# A minibinder against an IPExxxVDY family protein

## The starting interface

Our target was an IPExxxVDY family protein from a Flavobacteriales bacterium.

Target sequence: MYTLPLKKYKSLQLEADIELDIITIHAQIPPHFMAWCLDDTFSSIFVRQPELFSVSLPKDTESNHVEYYWNDVELSGQMWLIENKGDKGFLYAPKPRPDFWILMKNMEERVELENWIKKIQSISTVQTAYIFPKSKHGKLFWLKALSHL

Starting binder: MSKVDKRWRLVKTFEKNGKTYKVFLREEILENNGKKLVKIVRVVDEDGDYLVEVFSNDKSEEEAVEFTLEIVKEFLDL

Predicted structure:
């Protein structure tokens, strides 16, 4: 009979299927300019998706958000840039509200997060950037709506 | 004349749900198209693991700390 050690709490978190690194950005600029700044800074190729990122918000409201996507085929890595504000609401409503989300999957060889944050913060129009902690990814109900996973 | 304080300084301690958190602040100059003074606020749990590290432009020390604490409130509220 095993007691329930502290290590069991880590295995519960490991059952989450989404392994993403997430950066939160506060910048009062249009999404196409945010994408351009990132491409200029990181040599990424963010492409605006023809379909909007659609999520169900409370009270059965569908909200549509601008999405850019980059598939780095050499590394099999993926990156999304998604606008927090949509036509009907926000992906993340608590204040202070971010303006953009960067989501990354399998980008470890290209992205060293601490260096990326500093480079993003150096963009003249960026007010704030931080890594959204993995322990709090569960607060982002809309992650399950991501395409291309 | 303001000086950049590159050292981590403990600026606040608080408790939530029986856990103690410490708030550290330092400054850094980032160079891209000119020099940019950045305030960096780090919230650390009692095990020494940081919960979040927030970079802010154009904020006083008090503003940067308060902005970070508003972010953390959502993380720690149930």
């Amino acid at each position: 009979m095993y007691t329930l050690p502290l290590k069991k709490y880590k295995s519960l978190q490991l059952e989450a299927d989404i392994e993403l690194d997430i950066i939160t950005i506060h910048a009062q600029i249009p999404p196409h300019f945010m994408a351009w700044c990132l491409d200029d800074t990181f040599s990424s190729i963010f492409v605006r998706q023809p379909e909007l990122f659609s999520v169900s918000l409370p009270k059965d409201t569908e909200s549509n958000h601008v999405e850019y996507y980059w598939n780095d085929v050499e590394l099999s890595g993926q990156m999304w840039l998604i606008e927090n504000k949509g036509d009907k609401g926000f992906l993340y409503a608590p204040k202070p509200r971010p303006d953009f989300w960067i989501l990354m999957k399998n980008m470890e060889e290209r992205v060293e997060l601490e260096n990326w944050i500093k480079k993003i913060q150096s963009i003249s129009t960026v007010q704030t950037a931080y890594i959204f902690p993995k322990s709090k990814h569960g607060k982002l109900f809309w992650l399950k709506a991501l395409s291309h996973l | 004349m303001s000086k950049v304080d590159k050292r981590w300084r403990l600026v606040k301690t608080f408790e939530k749900n029986g856990k103690t958190y410490k708030v550290f602040l330092r400054e850094e100059i980032l160079e891209n198209n000119g020099k940019k003074l950045v305030k960096i606020v780090r919230v650390v749990d009692e095990d020494g693991d940081y919960l979040v590290e927030v970079f802010s432009n154009d904020k006083s020390e008090e503003e940067a700390v308060e902005f970070t604490l508003e972010i953390v409130k959502e993380f720690l509220d149930l």

Nobody measured binding here; every structure and outcome came from a computational prediction.

The 78-residue binder laid its fourth strand along the target's, with Phe55 and Asn57 making backbone hydrogen bonds to target residues 127 to 129. Neighbouring binder strands covered the target helix bearing Lys118 and Gln121. The binder's own helix rested Phe67 and Ile71 on target Pro96, and reached Lys139 with Glu74 and Phe132 with Phe75.

Each variant was built on the best design so far, the incumbent, and compared with it. Swaps always name binder residues.

## The strands and their surroundings

Carrying Leu30Val, the modelled complex appeared about as stable as the starting one, which stayed. Leucine had touched target Lys118 and Gln121, while the shorter valine met Ser122, apparently an even trade.

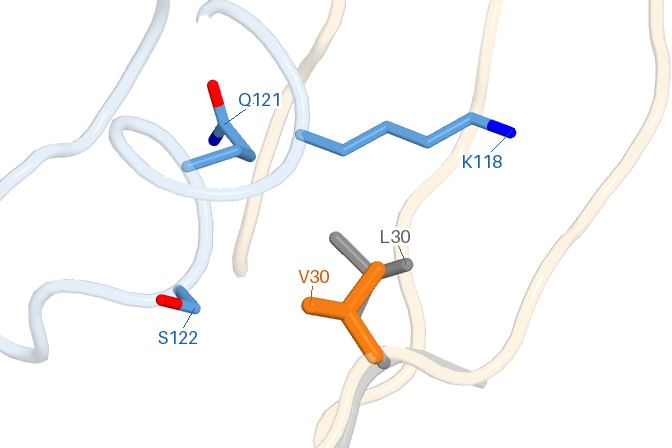
Leu30Val beside Lys118, Gln121 and Ser122, with the old side chain gray, the new one orange and target residues blue. These views use one predicted model apiece and draw its polar contacts as dashes; only those that persist from model to model count as bonds in the text.

Incorporating Phe55Tyr was predicted to boost affinity, and this variant became the incumbent. Both rings lay against target Ile117, Lys118 and Gln121 with the same backbone bonds. A hydroxyl might suit these partly polar surroundings, but the contacts did not explain the gain.

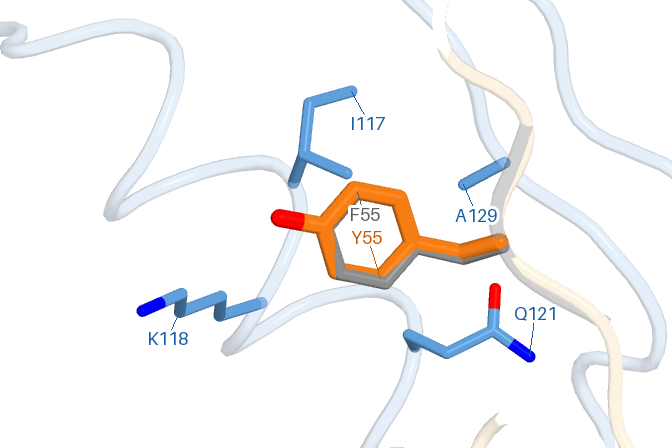
Phe55Tyr with target Ile117, Lys118, Gln121 and Ala129.

With Val52Tyr engineered in, the target was expected to find the binder a far looser partner. Tyrosine kept valine's contact with target Tyr130, reached Pro133 and bonded to the Ile131 backbone. However, binder Val54 lost Tyr130 and Tyr55 lost its backbone pairing with Ala129, suggesting that the bulky ring disturbed the strand.

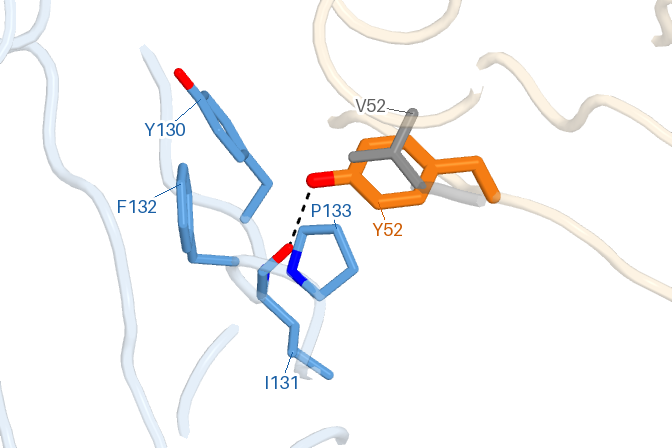
Val52Tyr with target Tyr130, Ile131, Phe132 and Pro133.

For Asn32Trp, Glu53Gln, Ile71Leu and Leu78Val together, the computed consequence was essentially no difference, so the incumbent stayed. Tryptophan added target Thr41 to its Ser122 contact, and glutamine replaced a like-charge encounter with target Glu114 by a hydrogen bond. Leucine preserved isoleucine's contacts, and position 78 remained unengaged.

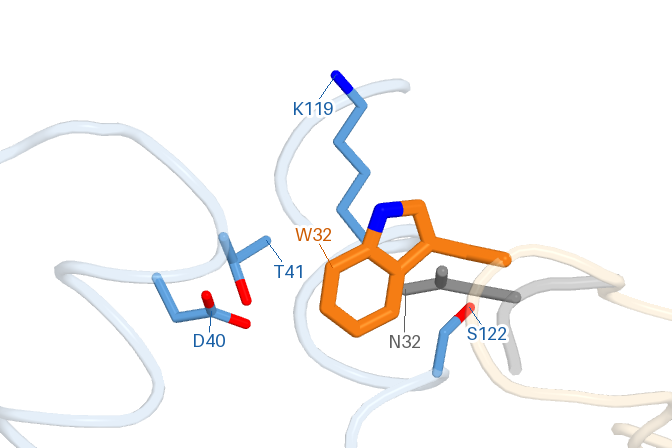
Asn32Trp with target Asp40, Thr41, Lys119 and Ser122.

Carrying Leu51Trp, Glu53Asp, Tyr55Phe and Phe75Met, the predicted complex appeared far less stable. The binder shifted, with tryptophan reaching target residues 4 to 6 and position 55 losing Lys118 and Thr128. Aspartate only grazed the target strand, while methionine gained Tyr130. No single swap could be blamed.

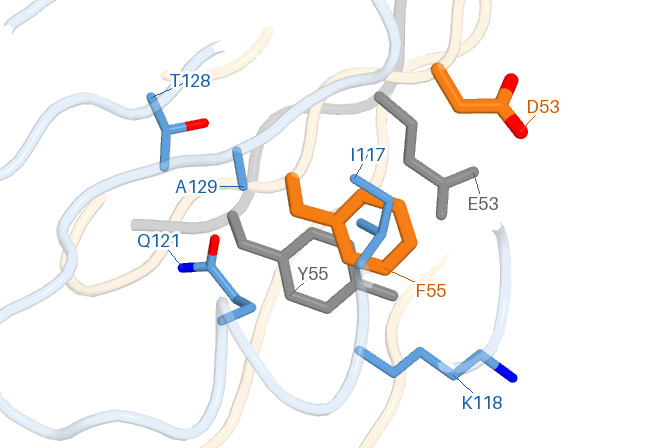
Tyr55Phe and Glu53Asp with target Ile117, Lys118, Gln121, Thr128 and Ala129.

## The helix and the adjoining sheet

Incorporating Ile71Phe was predicted to reduce affinity sharply, and the binder could no longer be placed reliably. Isoleucine had fitted against target Pro96 and Tyr130. Since leucine had kept those contacts, the rigid ring was probably too large.

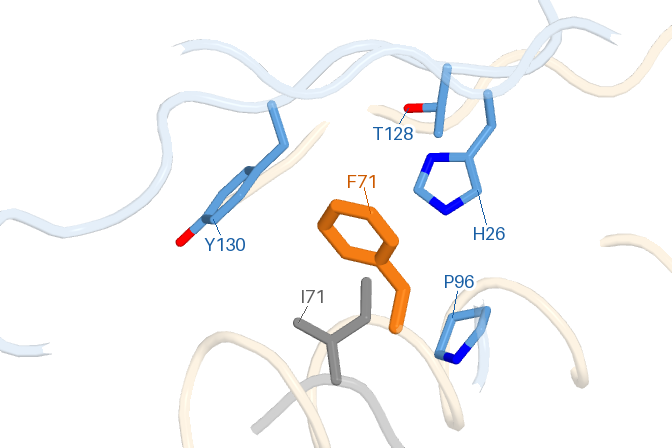
Ile71Phe with target His26, Pro96, Thr128 and Tyr130.

With Asn32Lys, Lys36Ser, Glu53Lys and Glu74Ser, the binder was expected to be a looser partner. Lys32 still touched target Ser122, and Lys53 formed a salt bridge with Glu114. But Ser36 lost lysine's hydrogen bonds to the target backbone, and Ser74 traded the Lys139 salt bridge for a bond to Tyr92. The new charge pairing did not rescue the combination.

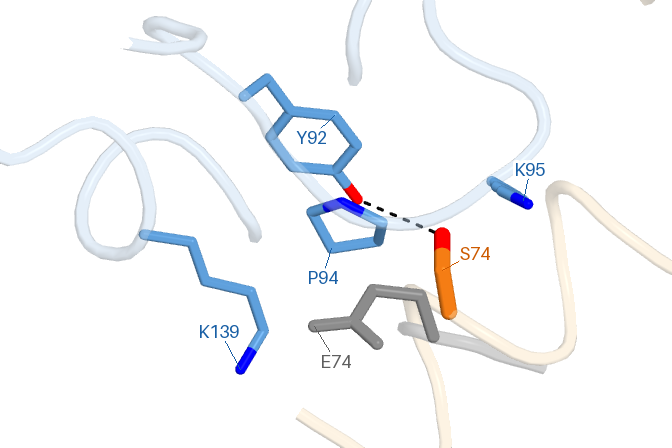
Glu74Ser with target Tyr92, Pro94, Lys95 and Lys139.

For Glu74Lys alone, the computed consequence was a large loss, with no trustworthy binding arrangement. Glutamate had touched target Pro94 and paired with Lys139. Reversing its charge near Lys139 and Lys95 plausibly introduced repulsion.

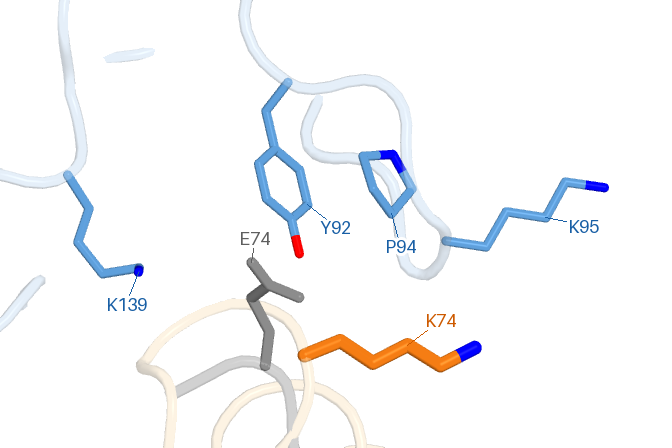
Glu74Lys with target Tyr92, Pro94, Lys95 and Lys139.

Carrying Tyr55Glu, Phe67Leu, Glu70Asp and Ile71Glu, the modelled complex appeared far less stable, and its geometry was uncertain. Position 70 had been marginal, but the others had covered target Ile117, Pro96 and Tyr130. Putting carboxylates on such nonpolar surfaces was a likely cost, though neither was tested separately.

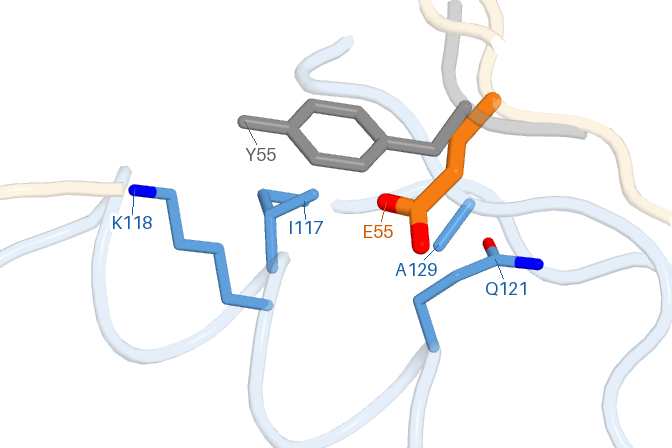
Tyr55Glu, laid onto the earlier pose, with target Ile117, Lys118, Gln121 and Ala129.

## The strand pairing and its flanks

Incorporating Lys36Leu was predicted to leave affinity about unchanged, and the incumbent stayed. Lysine's hydrogen bonds to the backbone of target Gln121, Ile123 and Val126 gave way to leucine resting against Ser122 and Ser124. Those bonds seemed replaceable, perhaps helped by new contacts elsewhere.

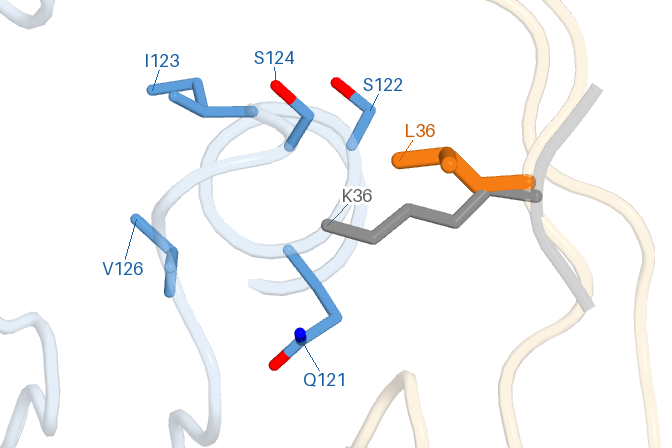
Lys36Leu with target Gln121, Ser122, Ile123, Ser124 and Val126.

With Ser56Arg, Glu70Ala, Phe75Leu and Leu78Tyr, the target was expected to find a much looser partner. Alanine settled against target Pro96, but leucine retained only Pro133, losing Phe132 and Lys136. Arginine merely brushed Gln127, tyrosine found no lasting partner, and binder Leu30 lost contacts. The cause could not be isolated.

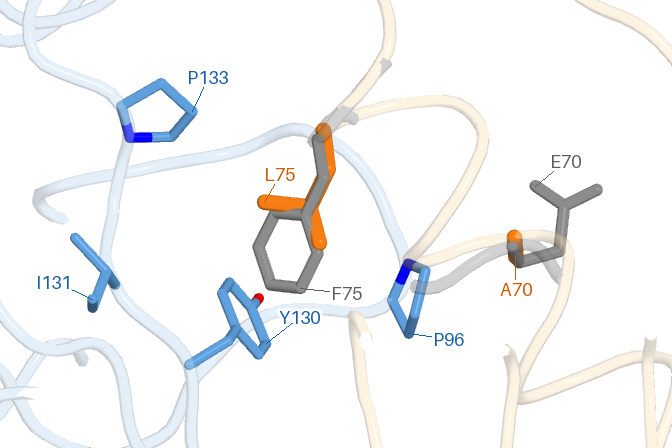
Phe75Leu and Glu70Ala with target Pro96, Tyr130, Ile131 and Pro133, the old binder laid onto the new pose.

For Tyr55Ser, the computed consequence was a large loss. The ring's contacts with target Ile117, Lys118 and Gln121 vanished, and the backbone paired with Gln127 instead of Ala129. Binder Glu28 also lost its salt bridge to Lys118. The ring had apparently helped hold the strands in register.

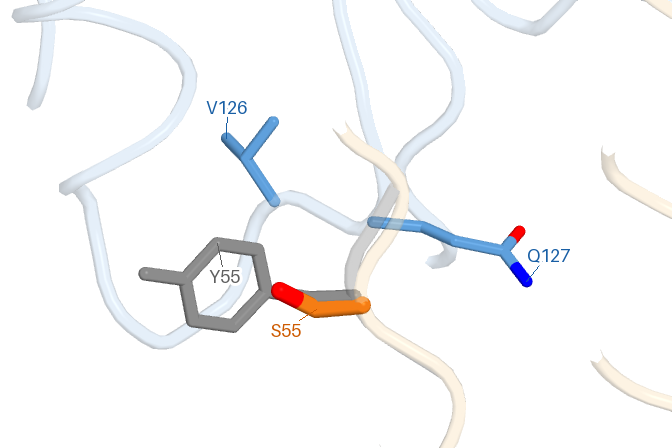
Tyr55Ser with target Val126 and Gln127, the old binder laid onto the new pose.

Carrying Val54Ala, the predicted complex appeared far less stable. Valine had leaned on target Tyr130, whereas alanine only skimmed Thr128. Branched valine also suits a strand better, so both packing and strand shape may have suffered.

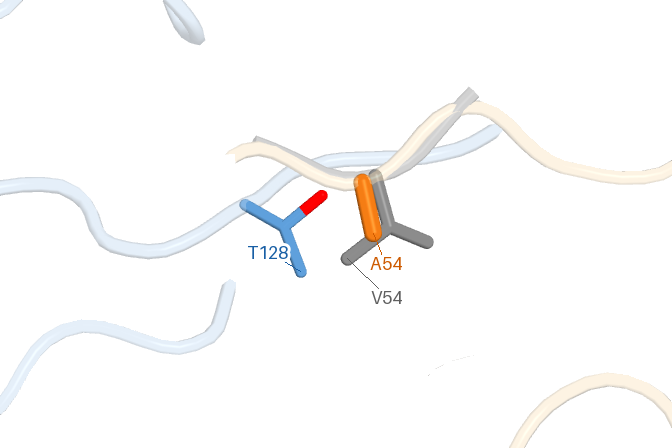
Val54Ala with target Thr128, the old binder laid onto the new pose.

## The helix end and the rim

Incorporating Asn57Ser, Leu69Val, Glu74Gln and Phe75Leu was predicted to boost affinity, making this the incumbent. Serine kept the pairing with target Gln127 and bonded to Gln121, while position 69 stayed off the interface. Glutamine exchanged the Lys139 salt bridge for hydrogen bonds to Tyr92 and the backbone of residues 94 to 96. Leu75 held both Phe132 and Pro133 this time, so its fit seemed to depend on context. The credit belonged to the set.

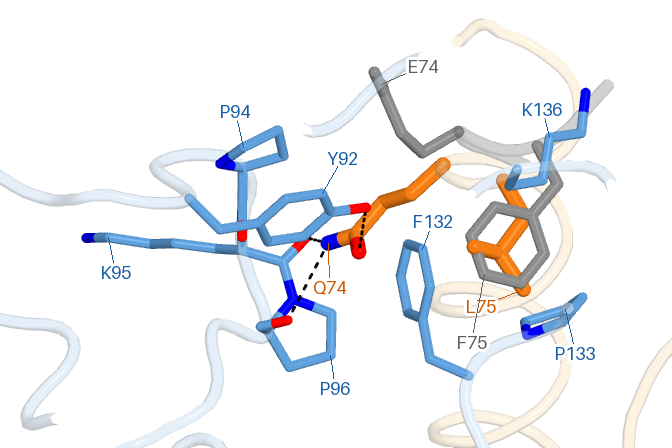
Phe75Leu and Glu74Gln with target Tyr92, Pro94, Lys95, Pro96, Phe132, Pro133 and Lys136.

With Met1His, Asn33Arg, Tyr50Glu and Gln74Thr, the binder was expected to be a tighter partner, and it took over as incumbent. Two previously idle loop positions formed salt bridges, Arg33 with target Asp40 and Glu50 with target Arg110. Threonine kept the Pro94 contact and the Lys95 backbone bond, while His1 stayed clear. The charge pairs were a plausible, unproven source of the gain.

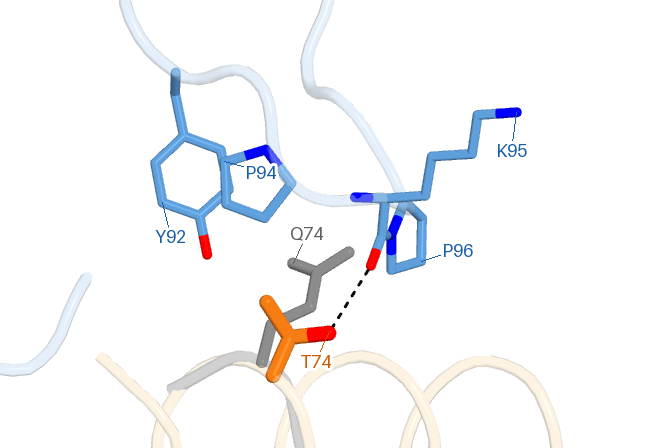
Gln74Thr with target Tyr92, Pro94, Lys95 and Pro96.

For Glu31Trp, Glu53Asp, Lys59Arg and Leu75Arg, the computed consequence was a large loss, leaving no dependable placement. Of the replaced residues, only Leu75 had engaged the target firmly. That made a charge against target Phe132 and Pro133 the natural suspect.

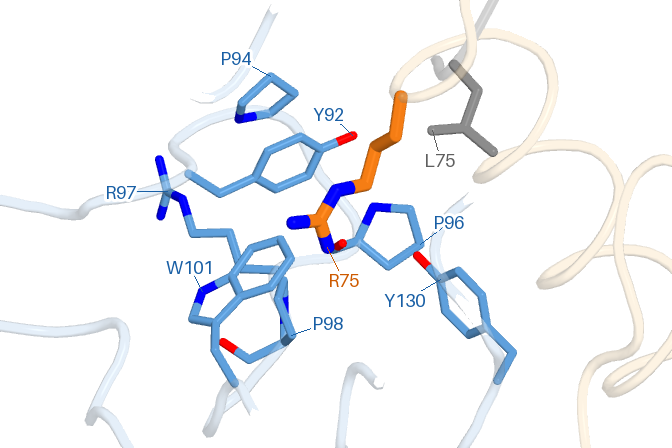
Leu75Arg, laid onto the earlier pose, with target Tyr92, Pro94, Pro96, Trp101 and Tyr130.

Carrying Glu53Gln, Val54Met, Ser56Lys and Leu75Pro, the modelled complex appeared far less stable, again without a reliable structure. The swaps replaced the valine against target Tyr130 and the serine bonded to Thr128, and put proline into the helix. Any of these could have contributed.

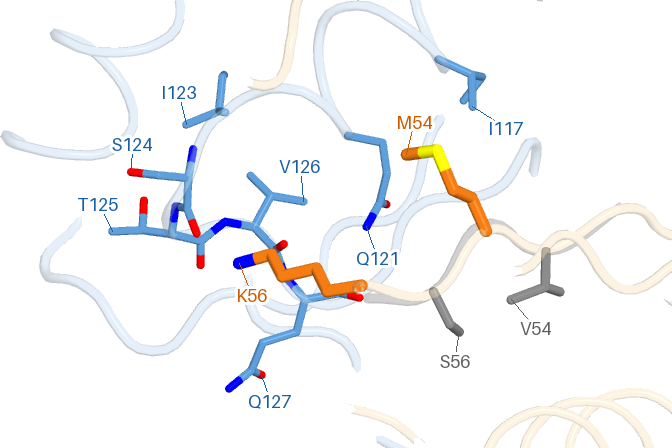
Val54Met and Ser56Lys, laid onto the earlier pose, with target Ile117, Gln121, Val126 and Gln127.

## What this target wants

The overall best design carried Met1His, Asn33Arg, Tyr50Glu, Phe55Tyr, Asn57Ser, Leu69Val, Glu74Thr and Phe75Leu. It was predicted to bind far better than the start, with a confidently modelled interface.

Final binder: HSKVDKRWRLVKTFEKNGKTYKVFLREEILENRGKKLVKIVRVVDEDGDELVEVYSSDKSEEEAVEFTVEIVKTLLDL

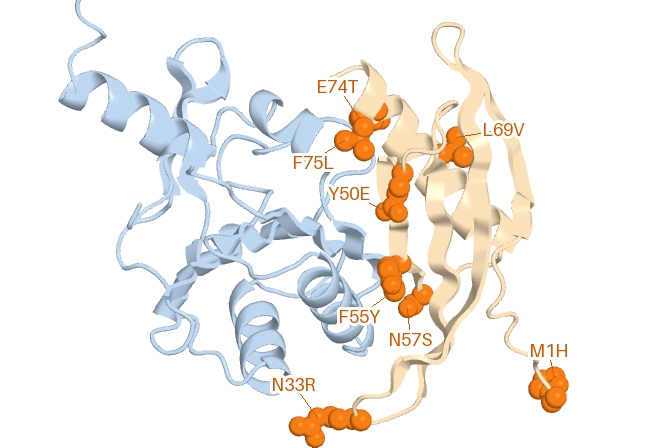
The final complex, with the target pale blue, the binder pale orange and side chains that differ from the start as orange spheres.

The predictions favored an intact strand pairing with target Gln127 and Ala129, supported by an aromatic ring at binder position 55, preferably tyrosine, and valine at 54 against target Tyr130. On the binder helix, they favored a medium aliphatic residue at 71 and a hydrophobic one at 75 against target Phe132 and Pro133. Phe67 stayed against target Pro96 but was never changed alone.

The better combinations also had a neutral hydrogen-bonding residue at binder position 74, and the best added loop charges complementary to target Asp40 and Arg110. Binder positions 30 and 36 tolerated aliphatic replacements.

The predictions argued against bulky rings at binder positions 52 and 71, small side chains at 54 and 55, and lysine at 74. Less directly, they discouraged charges at 55, 71 and 75, and proline in the helix.